# Recognition of ribosomal protein L5 by a helical minibinder

A phenylalanine projects from a helix of the target, ribosomal protein L5 of Candidatus Micrarchaeum acidiphilum ARMAN-2, and meets the first helix of a 70-residue, three-helix binder. The site continues across a set of β-strands to a region rich in lysine and arginine.

Target sequence: MAAKKDKQKNHMRDIRVDKLVLNIGTGSESQPQENAKRLLTLITGRKPADSIAKRRNPTFKISKGNKIGAFVTIRGSAADELFKKLAGAVDNKVKESSLTNNTLNFGIKEYIDISGIKYDPKIGMLGMNVNVAFRRRGGARVAIKKRANGRIKASHKIIGPKELEEMLKEKYNIQVGAVQ

Starting binder: DESEKLLEQFYQQLLVMLQIAEEDDDDEDTDLMFQGLVKQYKNKPFSGDNKKLFEDLLEYMEEKFEEARQ

Modelled complex:
Amino acid sequence: MAAKKDKQKNHMRDIRVDKLVLNIGTGSESQPQENAKRLLTLITGRKPADSIAKRRNPTFKISKGNKIGAFVTIRGSAADELFKKLAGAVDNKVKESSLTNNTLNFGIKEYIDISGIKYDPKIGMLGMNVNVAFRRRGGARVAIKKRANGRIKASHKIIGPKELEEMLKEKYNIQVGAVQ
Amino acid sequence: DESEKLLEQFYQQLLVMLQIAEEDDDDEDTDLMFQGLVKQYKNKPFSGDNKKLFEDLLEYMEEKFEEARQ
Repeated sequence: MAAKKDKQKNHMRDIRVDKLVLNIGTGSESQPQENAKRLLTLITGRKPADSIAKRRNPTFKISKGNKIGAFVTIRGSAADELFKKLAGAVDNKVKESSLTNNTLNFGIKEYIDISGIKYDPKIGMLGMNVNVAFRRRGGARVAIKKRANGRIKASHKIIGPKELEEMLKEKYNIQVGAVQ
Repeated sequence: DESEKLLEQFYQQLLVMLQIAEEDDDDEDTDLMFQGLVKQYKNKPFSGDNKKLFEDLLEYMEEKFEEARQ
């Protein structure tokens, strides 16, 4: 009983943030693009990359090669610390639909909701998308090209939405359900 | 209009994932993020022509992710 309970508890605690992507879409306008990059640098302390359109899209008035947003990819303990801060911006509440296998995707409507970030009139008000990937501790990161061989066993590496929800409640005090 | 905004958010996020997959070392996390976003947005209420555009964008992105895996 106690040993089995300890294994279950360790299993949940072995789930960690592996990668966090913070991104802001700006369309093809140059001034919002620079403001988005400034905001991402302020939040993350890292140099953002430009999102580049891969083809023309007349519906969104985008030409191939246009800069249409910016993003930062963060891994390791820095990603965990930032995740806690960003989750706080949504009051530690996320929708059930935001959880999928190994992933949590949510948006922050206004960056001023992020702890320690003040409104900057030069940037204006922007929102952002947060994409988080979780991984079991001790699991090997498998290259997408290697994974094409079918080496990944779902039961060993996949973290389903229900397990992820339980982990989020226990480890991060994040509530999963309808948000207003 | 709301449907158009959802589609723009979808396009932007998937493009970021594709760019990471093409420029970063291959990454199972990026593939899982892509799949998660697709599942999340399939449940959104796209209307009219935006539903067709969503399906076209999805087909395009699936093709590009497959190319990135080679």

All structures and binding effects described here are computed, and none has been checked by experiment. Each trial makes substitutions in the binder and is compared with the parent sequence, the best design up to that point.

## The strand surface

The first trial combines M33Y in helix 2 with L53A in helix 3 and scores far below the parent sequence. Tyr33 reaches target Thr103 but gives up the methionine's contacts with target Val21, Asn131 and Val132, while Ala53 loses hold of target Thr59. A rigid ring may fit the strands poorly, though either substitution could be responsible.

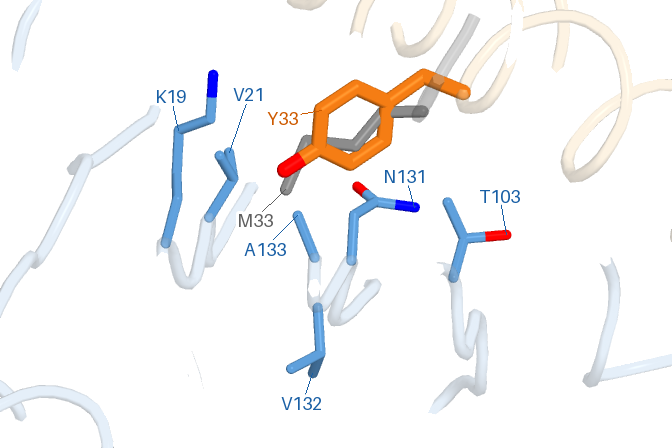
M33Y is shown with the old side chain in gray, the new one in orange, and target Lys19, Val21, Thr103, Asn131, Val132 and Ala133 in blue. Only one of the repeated predictions is pictured each time, with dashes for its possible hydrogen bonds; the text goes by what most predictions agree on, which may be fewer bonds.

Q13R with Q19S, both in helix 1, is predicted to destabilize the complex greatly. In the parent sequence, Gln13 hydrogen-bonds to target Asn131, and Gln19 to the backbone of target Asp50 and Ile52. Serine may be too short to replace glutamine, but the variant cannot be placed reliably on the target, so its contacts are unknown.

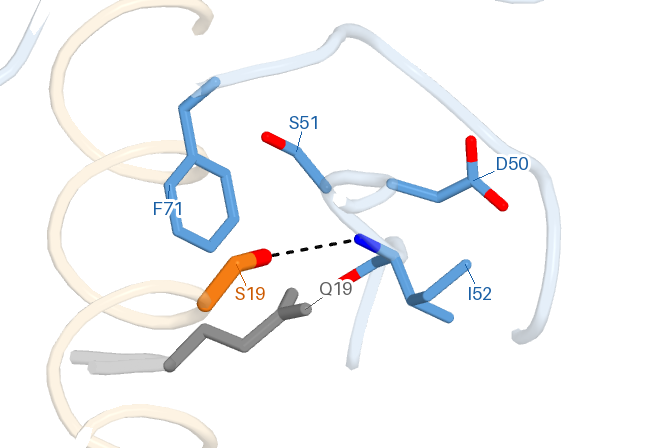
Q19S is shown with target Asp50, Ser51, Ile52 and Phe71.

## Around target Phe60 and Arg55

E4L, near the start of helix 1, is predicted to stabilize the complex. Glu4 only grazes target Thr59 and Phe60, whereas Leu4 rests against both, and binder Leu57 also comes into contact with the ring. A nonpolar side chain probably suits this aromatic surface better than a carboxylate, which prefers water. E4L is carried forward.

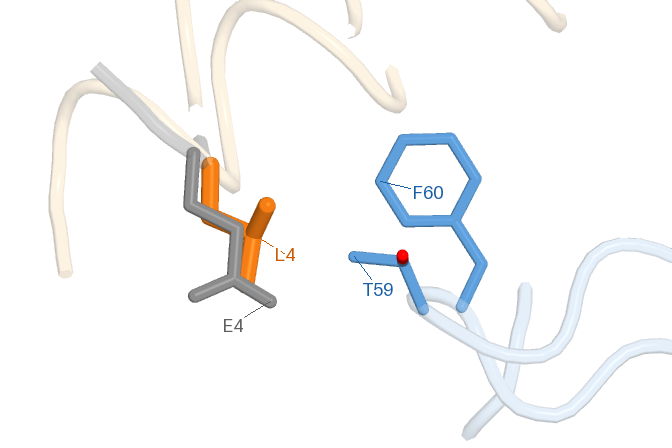
E4L is shown beside target Thr59 and Phe60.

L53A, now made alone, scores below the new parent sequence. Binder Leu53 lies against target Thr59 and Phe60, while alanine scarcely reaches the threonine. Shortening the side chain appears to remove useful cover from this patch.

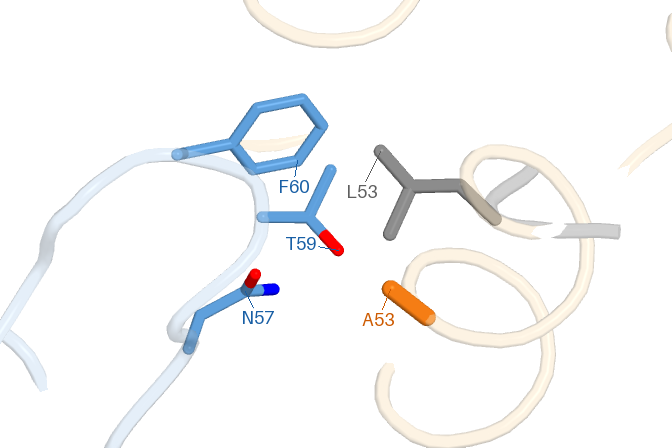
L53A is shown with target Asn57, Thr59 and Phe60.

The Y60K variant, altered in helix 3, is predicted to bind more weakly. Binder Tyr60 leans on target Arg55. Lysine keeps that contact but puts a positive charge beside the arginine, so repulsion is a likely cost.

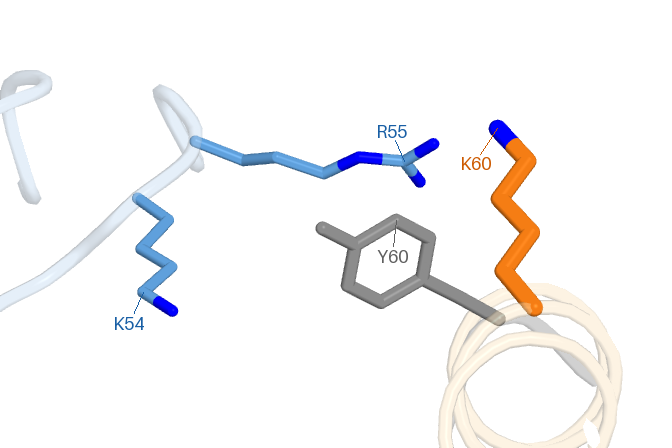
Y60K is shown near target Lys54 and Arg55.

## The central face of helix 1

Q13Y with Q19K is far inferior by the score. Tyr13 touches target Asn23 and Asn129 but lacks the hydrogen bond to Asn131. Lys19 keeps the bond to the target backbone at Asp50 and loses that at Ile52. A glutamine amide both donates and accepts hydrogen bonds, whereas lysine only donates; this may matter, although the trial does not separate the substitutions.

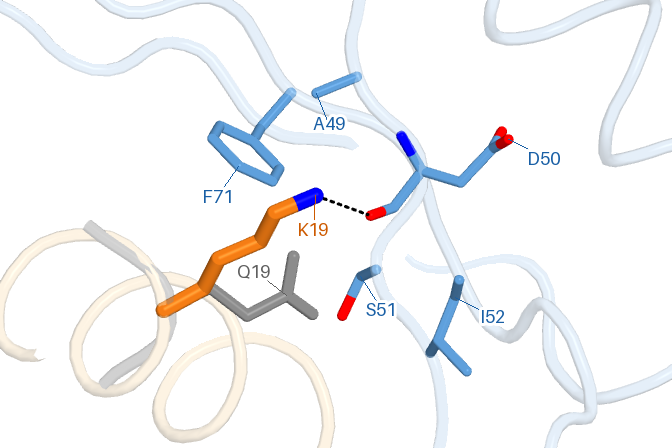
Q19K is shown with target Ala49, Asp50, Ser51, Ile52 and Phe71.

L15F is predicted to destabilize the complex. Binder Leu15 nestles among target Ser51, Ile52, Lys54 and Ile68. Phenylalanine retains the last two but exchanges the others for target Ala53, suggesting that a broad ring follows this stretch of chain less well.

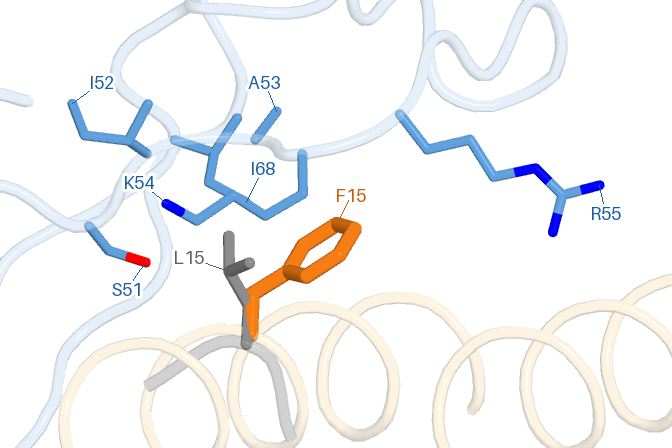
L15F is shown against target Ser51 through Arg55 and Ile68.

M17Y scores below the parent sequence. Binder Met17 spans target Val21 and Asn131, whereas tyrosine hydrogen-bonds to the asparagine and leaves the valine. The new polar bond apparently does not repay the lost nonpolar contact.

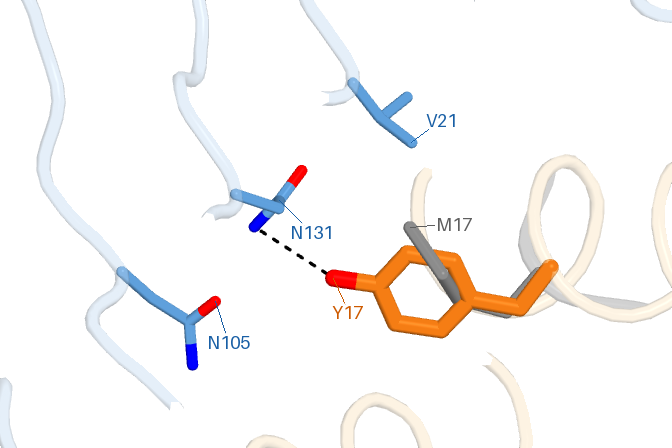
M17Y is shown with target Val21, Asn105 and Asn131.

With V16M, the binder is predicted to bind much more weakly. Val16 sits against target Phe71, and methionine extends further to target Val21 and Asn23. Meanwhile, binder Gln13 loses its hydrogen bond to target Asn131. The longer side chain may prop the helix away from its other partners.

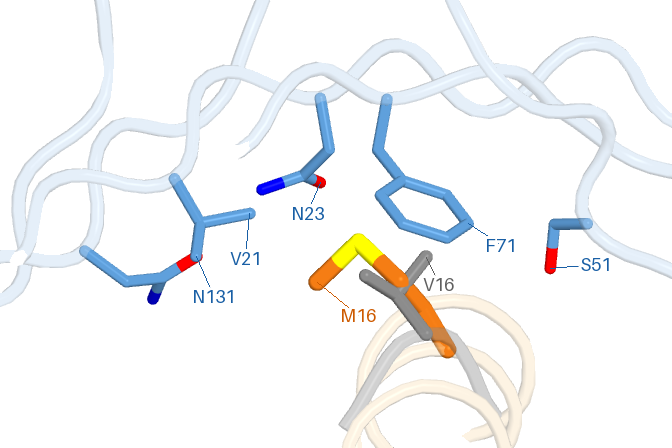
V16M is shown among target Val21, Asn23, Ser51, Phe71 and Asn131.

V16L also scores far below the parent sequence. Leucine keeps target Phe71 and adds Asn23, but binder Gln13 again loses its hydrogen bond, and binder Gln12 leaves target Gly25. Taken together, the two replacements imply that there is little room here for anything larger than valine.

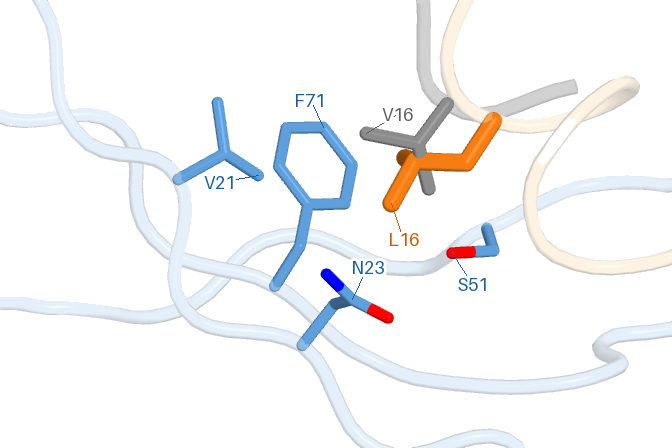
V16L is shown among target Val21, Asn23, Ser51 and Phe71.

## The edges of the interface

E28A, at the start of helix 2, scores about level with the parent sequence and is not adopted. A salt bridge to target Lys157 gives way to nonpolar contact with target Val142 and Ile144, perhaps an even trade. Binder Leu15 also slips from target Ser51 and Ile52, so that loss alone is a doubtful explanation for a lower score elsewhere.

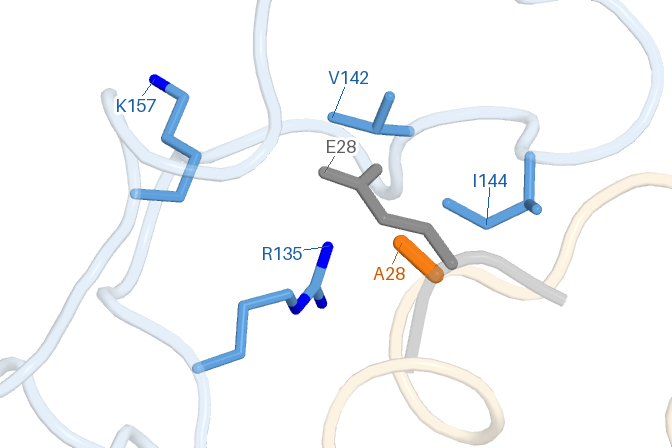
E28A is shown with target Arg135, Val142, Ile144 and Lys157.

L4Q in helix 1 with Q40D in helix 2 is inferior by the score. Gln4 still meets target Thr59 and Phe60 and adds a hydrogen bond to the threonine's backbone, but binder Leu53 leaves the ring. Asp40 forfeits the bond that Gln40 makes to target Asn105 and merely brushes target Ser97. Either loss could account for the result.

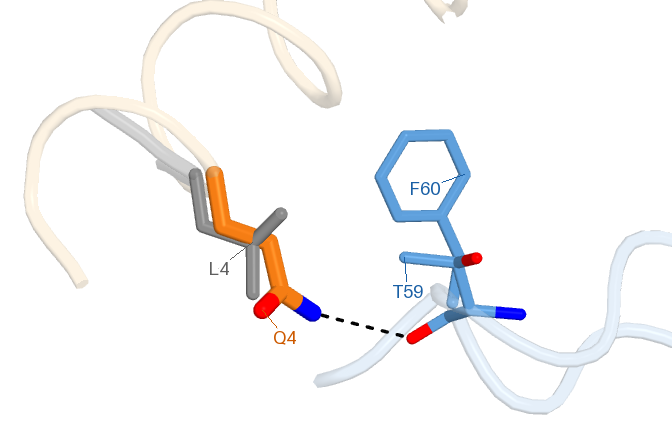
L4Q is shown beside target Thr59 and Phe60.

## Around target Lys54

L18R, in helix 1, is predicted to destabilize the complex severely. Binder Leu18 lies along target Lys54, whereas arginine finds no lasting partner on the target. The substitution probably both removes support for the lysine's hydrocarbon stem and adds an unfavorable positive charge nearby.

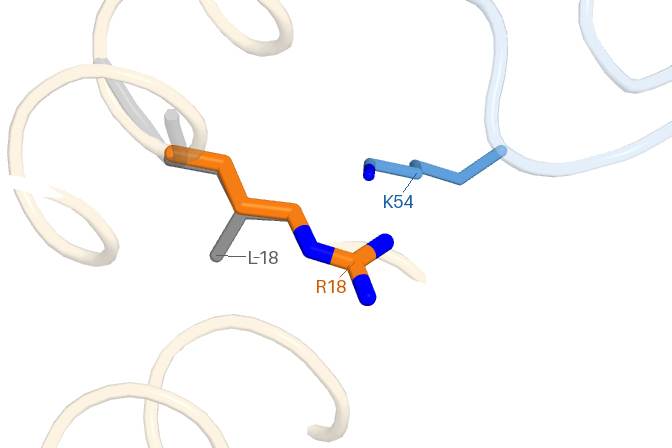
L18R is shown with target Lys54.

The L15E variant is predicted to bind more tightly. Glutamate keeps the leucine's contact with target Ile68 and replaces its other packing with a hydrogen bond to the backbone of target Lys54. Binder Asp24 and Asp26 also gain salt bridges to target Lys145 and Lys19, respectively. Neither a leucine nor a phenylalanine side chain can accept that backbone bond, which may explain the advantage. L15E joins the parent sequence.

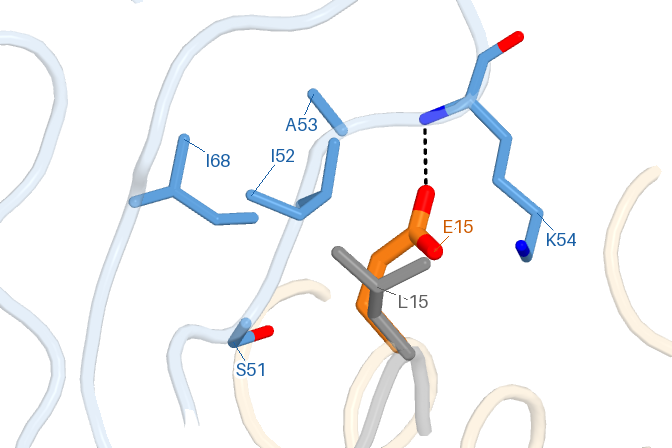
L15E is shown against target Ser51 through Lys54 and Ile68.

## The faces of helices 2 and 3

M33L with L57I is superior by the score, and both are kept. Leu33 retains target Asn131, Val132 and Ala133, trading Lys19 and Val21 for Thr103. Ile57 touches target Phe60 as leucine does, while binder Glu28 loses its hydrogen bonding to target Val142. Leucine may fit the strands better than methionine or tyrosine, but the contacts do not clearly explain the gain, and neither substitution can be credited alone.

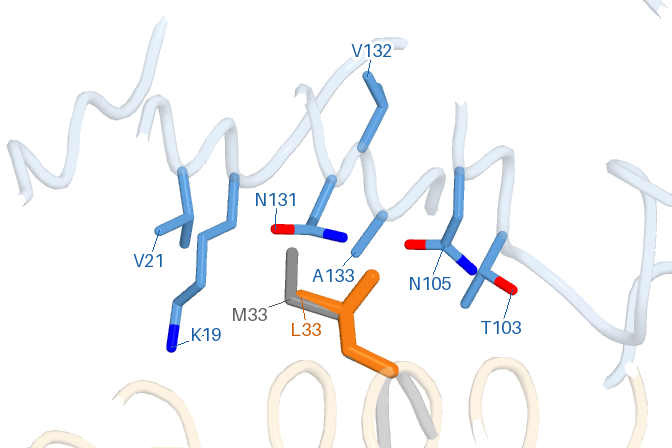
M33L is shown with target Lys19, Val21, Thr103, Asn105 and Asn131 through Ala133.

## The interface as a whole

The best design carries E4L, L15E, M33L and L57I, and scores far above the starting binder, with a confidently predicted interface.

Final binder: DESLKLLEQFYQQLEVMLQIAEEDDDDEDTDLLFQGLVKQYKNKPFSGDNKKLFEDILEYMEEKFEEARQ

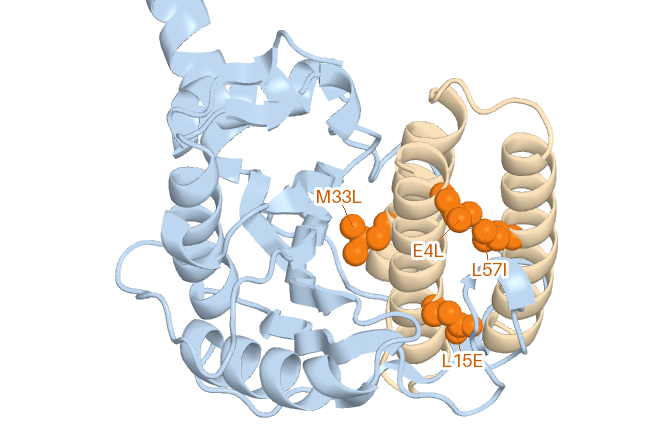
The final complex is shown with the target in pale blue, the binder in pale orange and the substituted side chains as orange spheres.

The predictions favor a first helix that fits closely over the target's strands. On the binder, this means a small Val16 against target Phe71, nonpolar Met17 and Ile20 against target Val21, and hydrogen-bonding amides at Gln13 and Gln19, although these glutamines are only tested together. Around target Lys54, the preferred binder combination is nonpolar Leu18 with Glu15 bonded to the backbone.

Near target Phe60, the models favor nonpolar cover from binder Tyr11, Leu53 and Ile57. Leucine is also preferred to glutamate at binder position 4, though it is not among the final model's steady contacts. Binder Leu33 suits the strand surface, at least alongside Ile57, and the acidic run from binder Asp26 to Asp29 complements the target's basic region, with some tolerance at position 28.

The predictions argue against extra bulk at binder position 16, aromatic rings at 15 and 17, a shortened side chain at 53, and positive charge at 18 or 60, which face target Lys54 and Arg55.